# Editing a minibinder against heme-binding protein

Target, heme-binding protein: MTDVTRTASVSTITAEFAQELVVRAVEAATANGKPMVITVCDREGTLKAFVRMDGAPLLSVQISQDKAYTAVAFGIPTDQWHEFIKDDEPLRIGIPHTPRLVTFGGGYPLVVDGEIVGGIGVSGGHYNDDMVVAQGALRAVGLAD

Starting binder: GLAEQMERIKQELLALARRDYRQALAEGMFEDEAEMRRELAGSEERVREFMAEQNEAFQEIARRNQ

Folding the sequences together gives this model.
Amino acid sequence: MTDVTRTASVSTITAEFAQELVVRAVEAATANGKPMVITVCDREGTLKAFVRMDGAPLLSVQISQDKAYTAVAFGIPTDQWHEFIKDDEPLRIGIPHTPRLVTFGGGYPLVVDGEIVGGIGVSGGHYNDDMVVAQGALRAVGLAD
Amino acid sequence: GLAEQMERIKQELLALARRDYRQALAEGMFEDEAEMRRELAGSEERVREFMAEQNEAFQEIARRNQ
Repeated sequence: MTDVTRTASVSTITAEFAQELVVRAVEAATANGKPMVITVCDREGTLKAFVRMDGAPLLSVQISQDKAYTAVAFGIPTDQWHEFIKDDEPLRIGIPHTPRLVTFGGGYPLVVDGEIVGGIGVSGGHYNDDMVVAQGALRAVGLAD
Repeated sequence: GLAEQMERIKQELLALARRDYRQALAEGMFEDEAEMRRELAGSEERVREFMAEQNEAFQEIARRNQ
């Protein structure tokens, strides 16, 4: 008889908080003057809340989701991939071929009470604008300074 | 908890580095397997350093410099 635990409990973002993040991100995007697509995913990378603002680009729908996924899967802001891989030629060439992995800014892990509980992804403009909007949402809910 | 999450993520990054270095060897970026393994060891150390920095950043958010 093996002594293996059969279940696990994990903390994941609630639907209510995920929707609050979307609202805060829409407010930040409005202040920034560019329509965005905003995705919040749960601890497992599953879509939890989403909006495509009117006028946001079609390609940003999938990119927003992949940014949120990448952020929760690897626990790092998506803009940090470049710094991590730029001087490591095999990684610089190979990492972008990883399915769904986005290596440019706009994706952030959601860290609550010392745990990664989900991810947020913002896409719709230059990745610097996407980052401004995502960071604005995080600041609005106390997850960033 | 976060430590377990970060360890799992680190192992995934190490797996990706090993994949990419084996592909680079197959494509002729290294003279032989011995050279590739030496260079990969350096890449693996950078993965560990990067993950330690990320973990430290998350710990500072929770409670630091008290």

All structures and outcomes here are computed predictions, not laboratory measurements.

## R19Y/F58M

Problem: The starting binder is the first template, the running best on which each mutant is built. How does R19Y/F58M, with one edit in each helix, compare?

Solution: It scores below the template. Binder R19 hydrogen-bonds to target T98 and the G94 backbone, whereas tyrosine finds no steady partner. M58 keeps target P109 but loses G75 and V111. Other binder residues gain contacts with target I93 and V111, apparently without compensating.

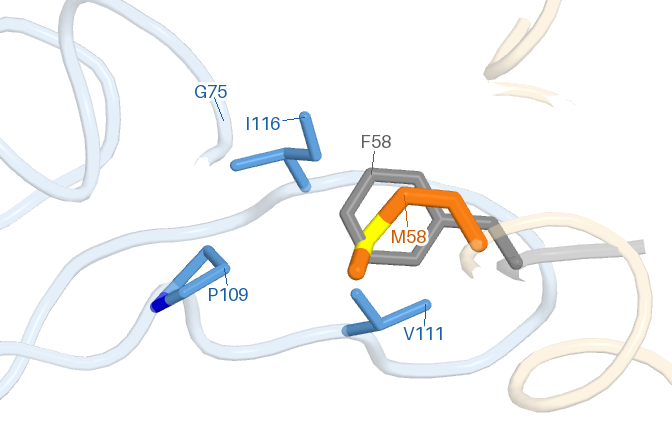
F58M is shown near target G75, P109 and V111, with the old side chain gray, the new one orange and target residues blue. Dashes in these pictures mark polar contacts in a single prediction; a bond that most other predictions lack is treated as absent in the text.

## Q5E

Problem: What happens when Q5E puts a negative charge early in helix 1?

Solution: The mutant scores about level with the template. Glutamine rests against target R43 and I116 and hydrogen-bonds to the I116 backbone. Glutamate exchanges these contacts for a salt bridge with R43, seemingly an even trade. Q5 stays.

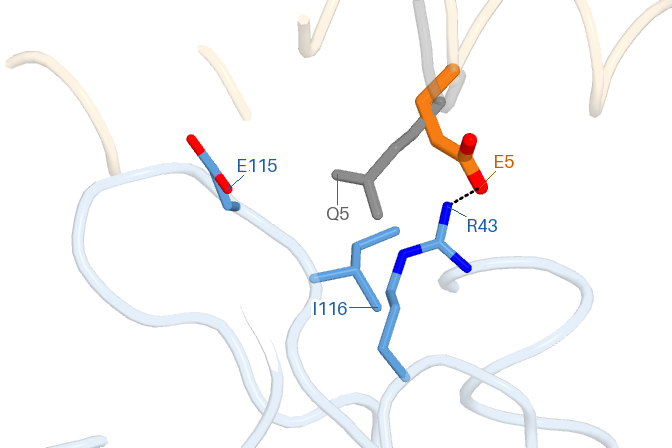
Q5E is shown with target R43, E115 and I116.

## L16Y/Y21F

Problem: How does L16Y/Y21F, both in helix 1, fare?

Solution: It scores far below the template and cannot be placed reliably on the target. Binder L16 normally touches target F74 and I95, while Y21 hydrogen-bonds to target D88. Crowding at 16 or the missing hydroxyl at 21 could be responsible.

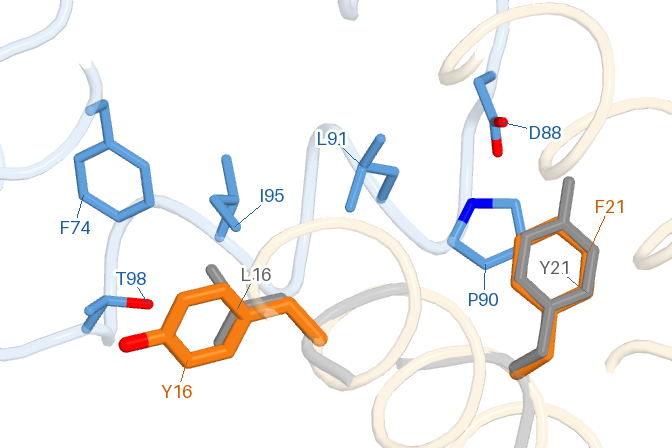
L16Y/Y21F is shown among target F74, D88, P90, L91 and I95.

## R19K/M29F

Problem: What comes of R19K/M29F, in helix 1 and the connecting loop?

Solution: This pair scores below the template. Lysine keeps the charge but loses arginine's hydrogen bonds. F29 touches target E89 and I93 instead of E89 and P90, and binder Y21 loses target L91. The two edits' effects cannot be separated here.

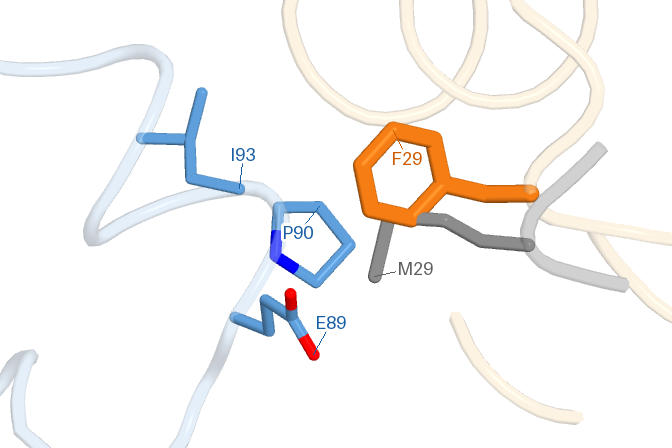
M29F is shown beside target E89, P90 and I93.

## D20L

Problem: How does D20L, a hydrophobic replacement in helix 1, compare?

Solution: It scores about the same, so D20 remains. Leucine keeps target L91 and G94 and trades P90 for I95. Any benefit may be offset nearby, where binder R19 loses its hydrogen bonds and L16 leaves target F74.

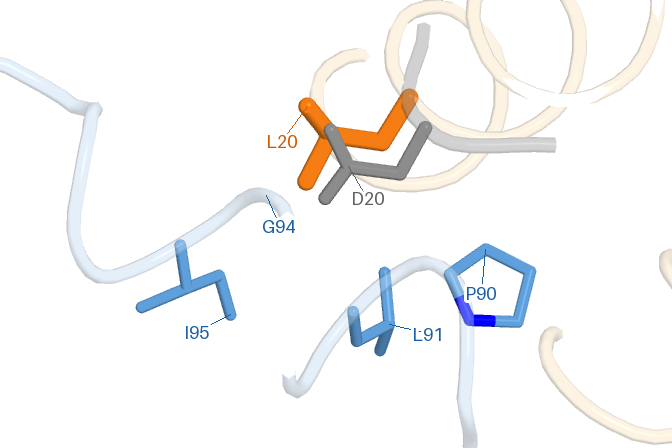
D20L is shown with target P90, L91, G94 and I95.

## I9L/E12D

Problem: What do the conservative helix 1 edits I9L/E12D do?

Solution: Together they score below the template. Position 9 still meets target F74, but D12 lacks glutamate's glancing contact with that ring, and binder L13 loses it too. Poorer packing around F74 is a plausible cause.

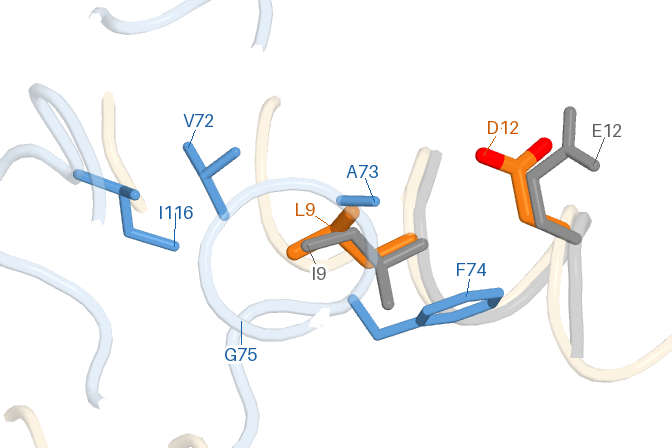
I9L/E12D is shown near target A73, F74 and G75.

## R19Y

Problem: How does R19Y fare on its own?

Solution: The mutant scores below the template. The hydrogen bonds to target G94 and T98 vanish again, although binder M29 gains target I93. A rigid ring probably cannot mimic arginine's long reach, and this edit could account for the R19Y/F58M result.

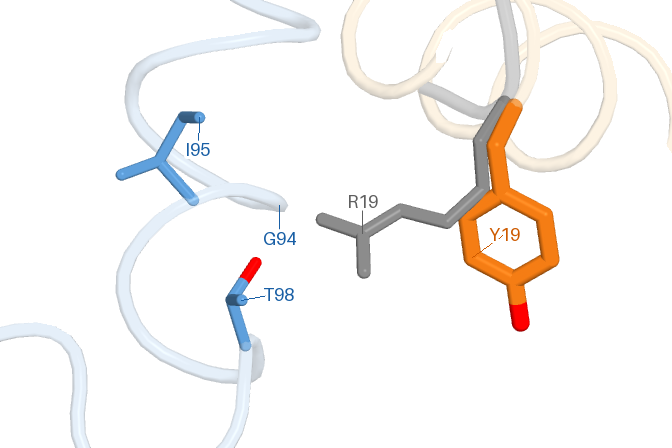
R19Y is shown beside target G94, I95 and T98.

## I9A

Problem: What happens when I9A shortens a helix 1 side chain?

Solution: It scores above the template and replaces it. Both isoleucine and alanine touch target F74, so the contacts do not explain the gain. Alanine favors helices, and its small size may let this one settle more comfortably against the ring.

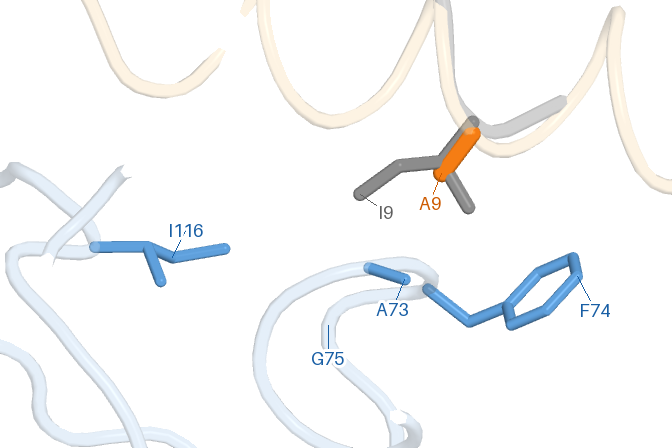
I9A is shown with target A73, F74, G75 and I116.

## E12L/N65Q

Problem: How does E12L/N65Q, in helix 1 and at the end of helix 2, compare?

Solution: The pair scores above the template, and both edits carry forward. Glutamate only grazes target F74, whereas leucine lays a hydrophobic surface against it. Asparagine brushes target G142 and L143, while the longer glutamine hydrogen-bonds to the V111 and D113 backbones. Binder I61 also gains target V111. Either edit, or both, may be responsible.

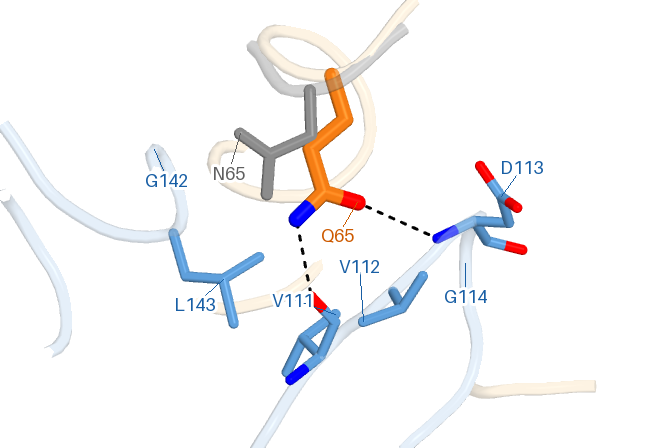
N65Q is shown among target V111, D113, G142 and L143.

## R19K

Problem: What does R19K do alone?

Solution: It scores below the template. Lysine holds neither target G94 nor T98, and binder D20 loses its hydrogen bond to the target's I95 backbone. The site appears to need arginine's branched group of hydrogen-bond donors, beyond mere positive charge.

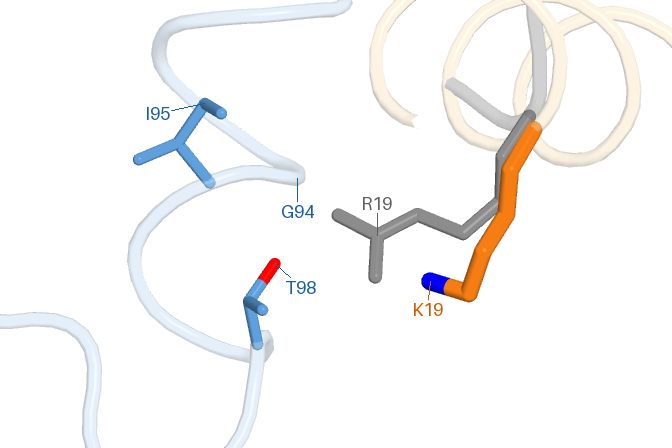
R19K is shown near target G94, I95 and T98.

## L12V/A17G

Problem: What follows when L12V/A17G shrinks two helix 1 residues?

Solution: The mutant scores far below the template, with no dependable binding arrangement predicted. In the template, L12 lies against target F74 and A17 only skims target L91. Valine and glycine both suit helices less well, so the helix itself may suffer.

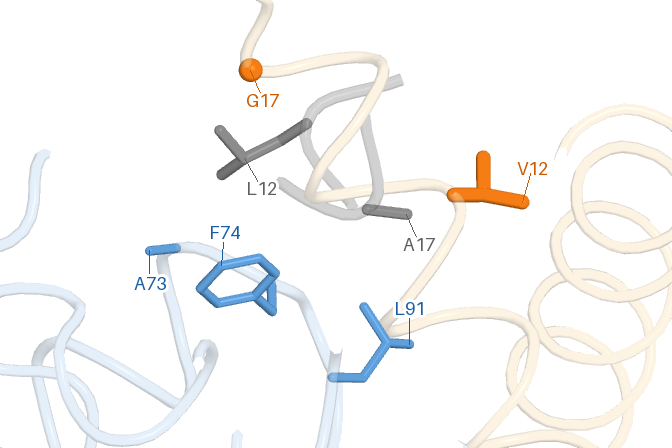
L12V/A17G is laid onto the template's pose beside target A73, F74 and L91.

## Q5Y

Problem: How does Q5Y, an aromatic ring early in helix 1, fare?

Solution: It scores on a par with the template and is not kept. Tyrosine retains target R43 and I116, adds F74 and G75, and hydrogen-bonds to the V72 and G75 backbones instead of I116. Binder L2 loses its packing against target I116, which may offset the additions.

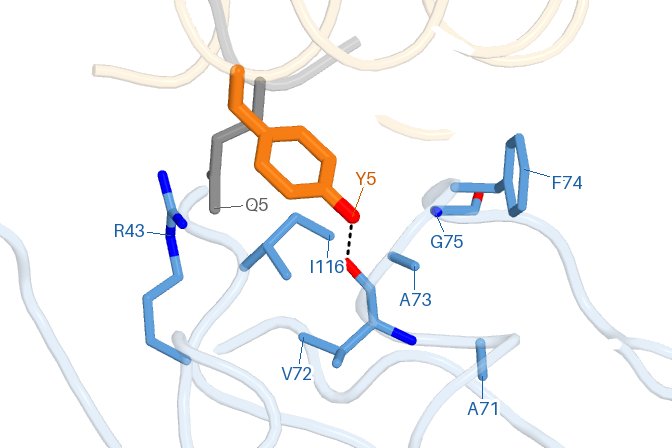
Q5Y is shown with target R43, V72, F74, G75 and I116.

## Q5L/L13G

Problem: What is the effect of Q5L/L13G in helix 1?

Solution: This mutant scores far below the template, and its placement is uncertain. Glycine removes a side chain that touches target F74, W81 and F84, while L5 lacks glutamine's hydrogen-bonding amide. Since position 5 tolerates other replacements, L13G is the likelier cause, though it is not tested alone.

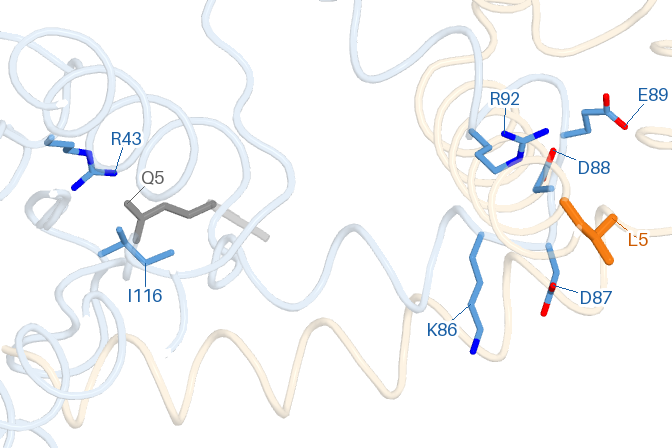
Q5L is laid onto the template's pose, with target residues including R43 and I116.

## F58N

Problem: What happens when F58N swaps a helix 2 ring for a small amide?

Solution: It scores far above the template and takes its place. Phenylalanine touches target G75, P77, P109 and V111. Asparagine keeps V111 and hydrogen-bonds to the G75 backbone, while binder M6 and Q54 gain packing against target G75 and Q80, respectively. The smaller polar residue may satisfy the target's backbone and let both helices sit closer.

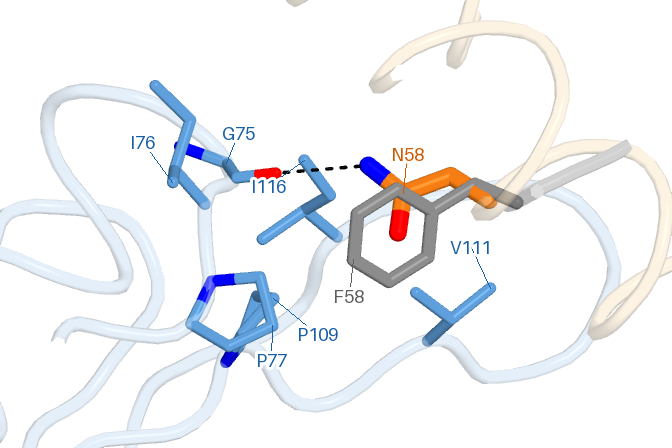
F58N is shown among target G75, P77, P109 and V111.

## R64K

Problem: How does R64K, late in helix 2, compare?

Solution: The two designs score about alike, and R64 stays. Either residue forms a salt bridge with target D145, suggesting that positive charge is enough here, unlike at position 19.

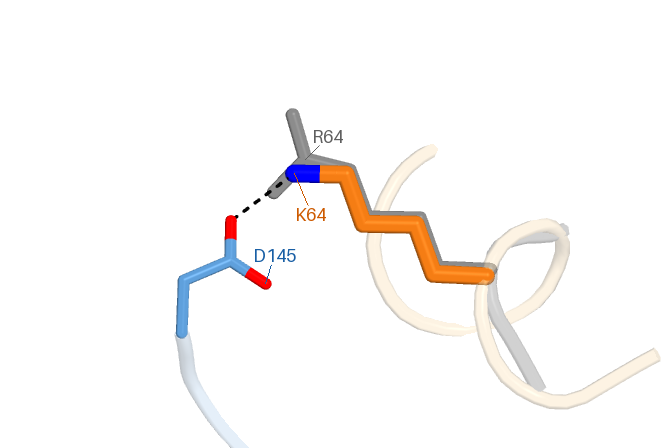
R64K is shown beside target D145.

## F50L

Problem: What does F50L do in the middle of helix 2?

Solution: It scores far below the template, leaving no trustworthy model of the complex. Phenylalanine spans target I76, Q80 and F84. Leucine is also hydrophobic, but probably lacks the reach and flat aromatic face to cover this patch.

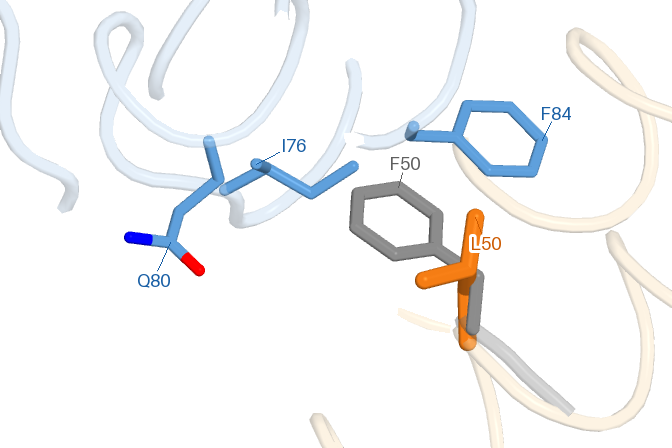
F50L is laid onto the template's pose near target I76, Q80 and F84.

## I61M

Problem: What comes of I61M, an unbranched replacement in helix 2?

Solution: The mutant scores roughly even with the template, which keeps I61. Both side chains rest on target V111, so this hydrophobic contact seems tolerant of shape.

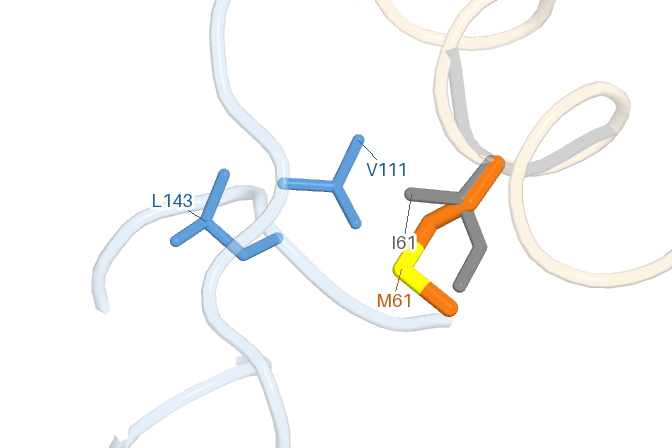
I61M is shown with target V111 and L143.

## Y21M

Problem: How does Y21M in helix 1 fare?

Solution: It scores below the template. Tyrosine hydrogen-bonds to target D88 and lies against D88, P90 and L91, whereas methionine keeps only P90. Binder A17 gains target L91, but binder D20 loses target P90. Both ring and hydroxyl probably contribute.

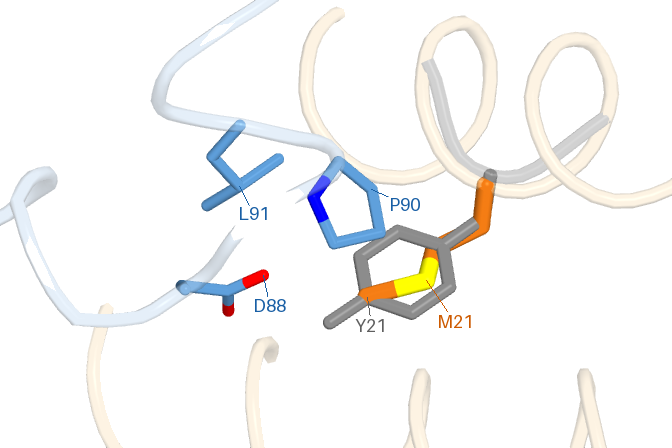
Y21M is shown near target D88, P90 and L91.

## I9A/E12L/F58N/N65Q

The best design of the series carries these four edits. It scores far above the starting binder, and its interface is predicted with confidence.

Final binder: GLAEQMERAKQLLLALARRDYRQALAEGMFEDEAEMRRELAGSEERVREFMAEQNEANQEIARRQQ

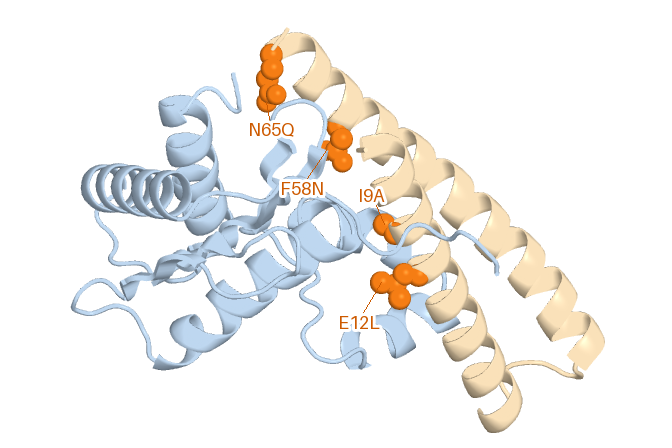
The whole final complex is shown with the target pale blue, the binder pale orange and the side chains of I9A/E12L/F58N/N65Q as orange spheres.

## What this target wants from a binder

Along binder helix 1, the predictions favor hydrophobic residues around target F74: a small alanine at 9 and leucines at 12, 13 and 16, though the leucines are tested only in paired edits. They also favor arginine at 19 for target G94 and T98, and tyrosine at 21 for target D88, P90 and L91.

On helix 2, they favor phenylalanine at 50 against target I76 and F84, and asparagine at 58 for the target's G75 backbone. Glutamine at 65 may add useful hydrogen bonds. Binder positions 5, 20, 61 and 64 tolerate the single edits tried.

For predicted binding, avoid replacing R19, even with lysine, or removing the rings at 21 and 50. Glycine in helix 1 also looks risky, since both mutants that introduce it score far below their template.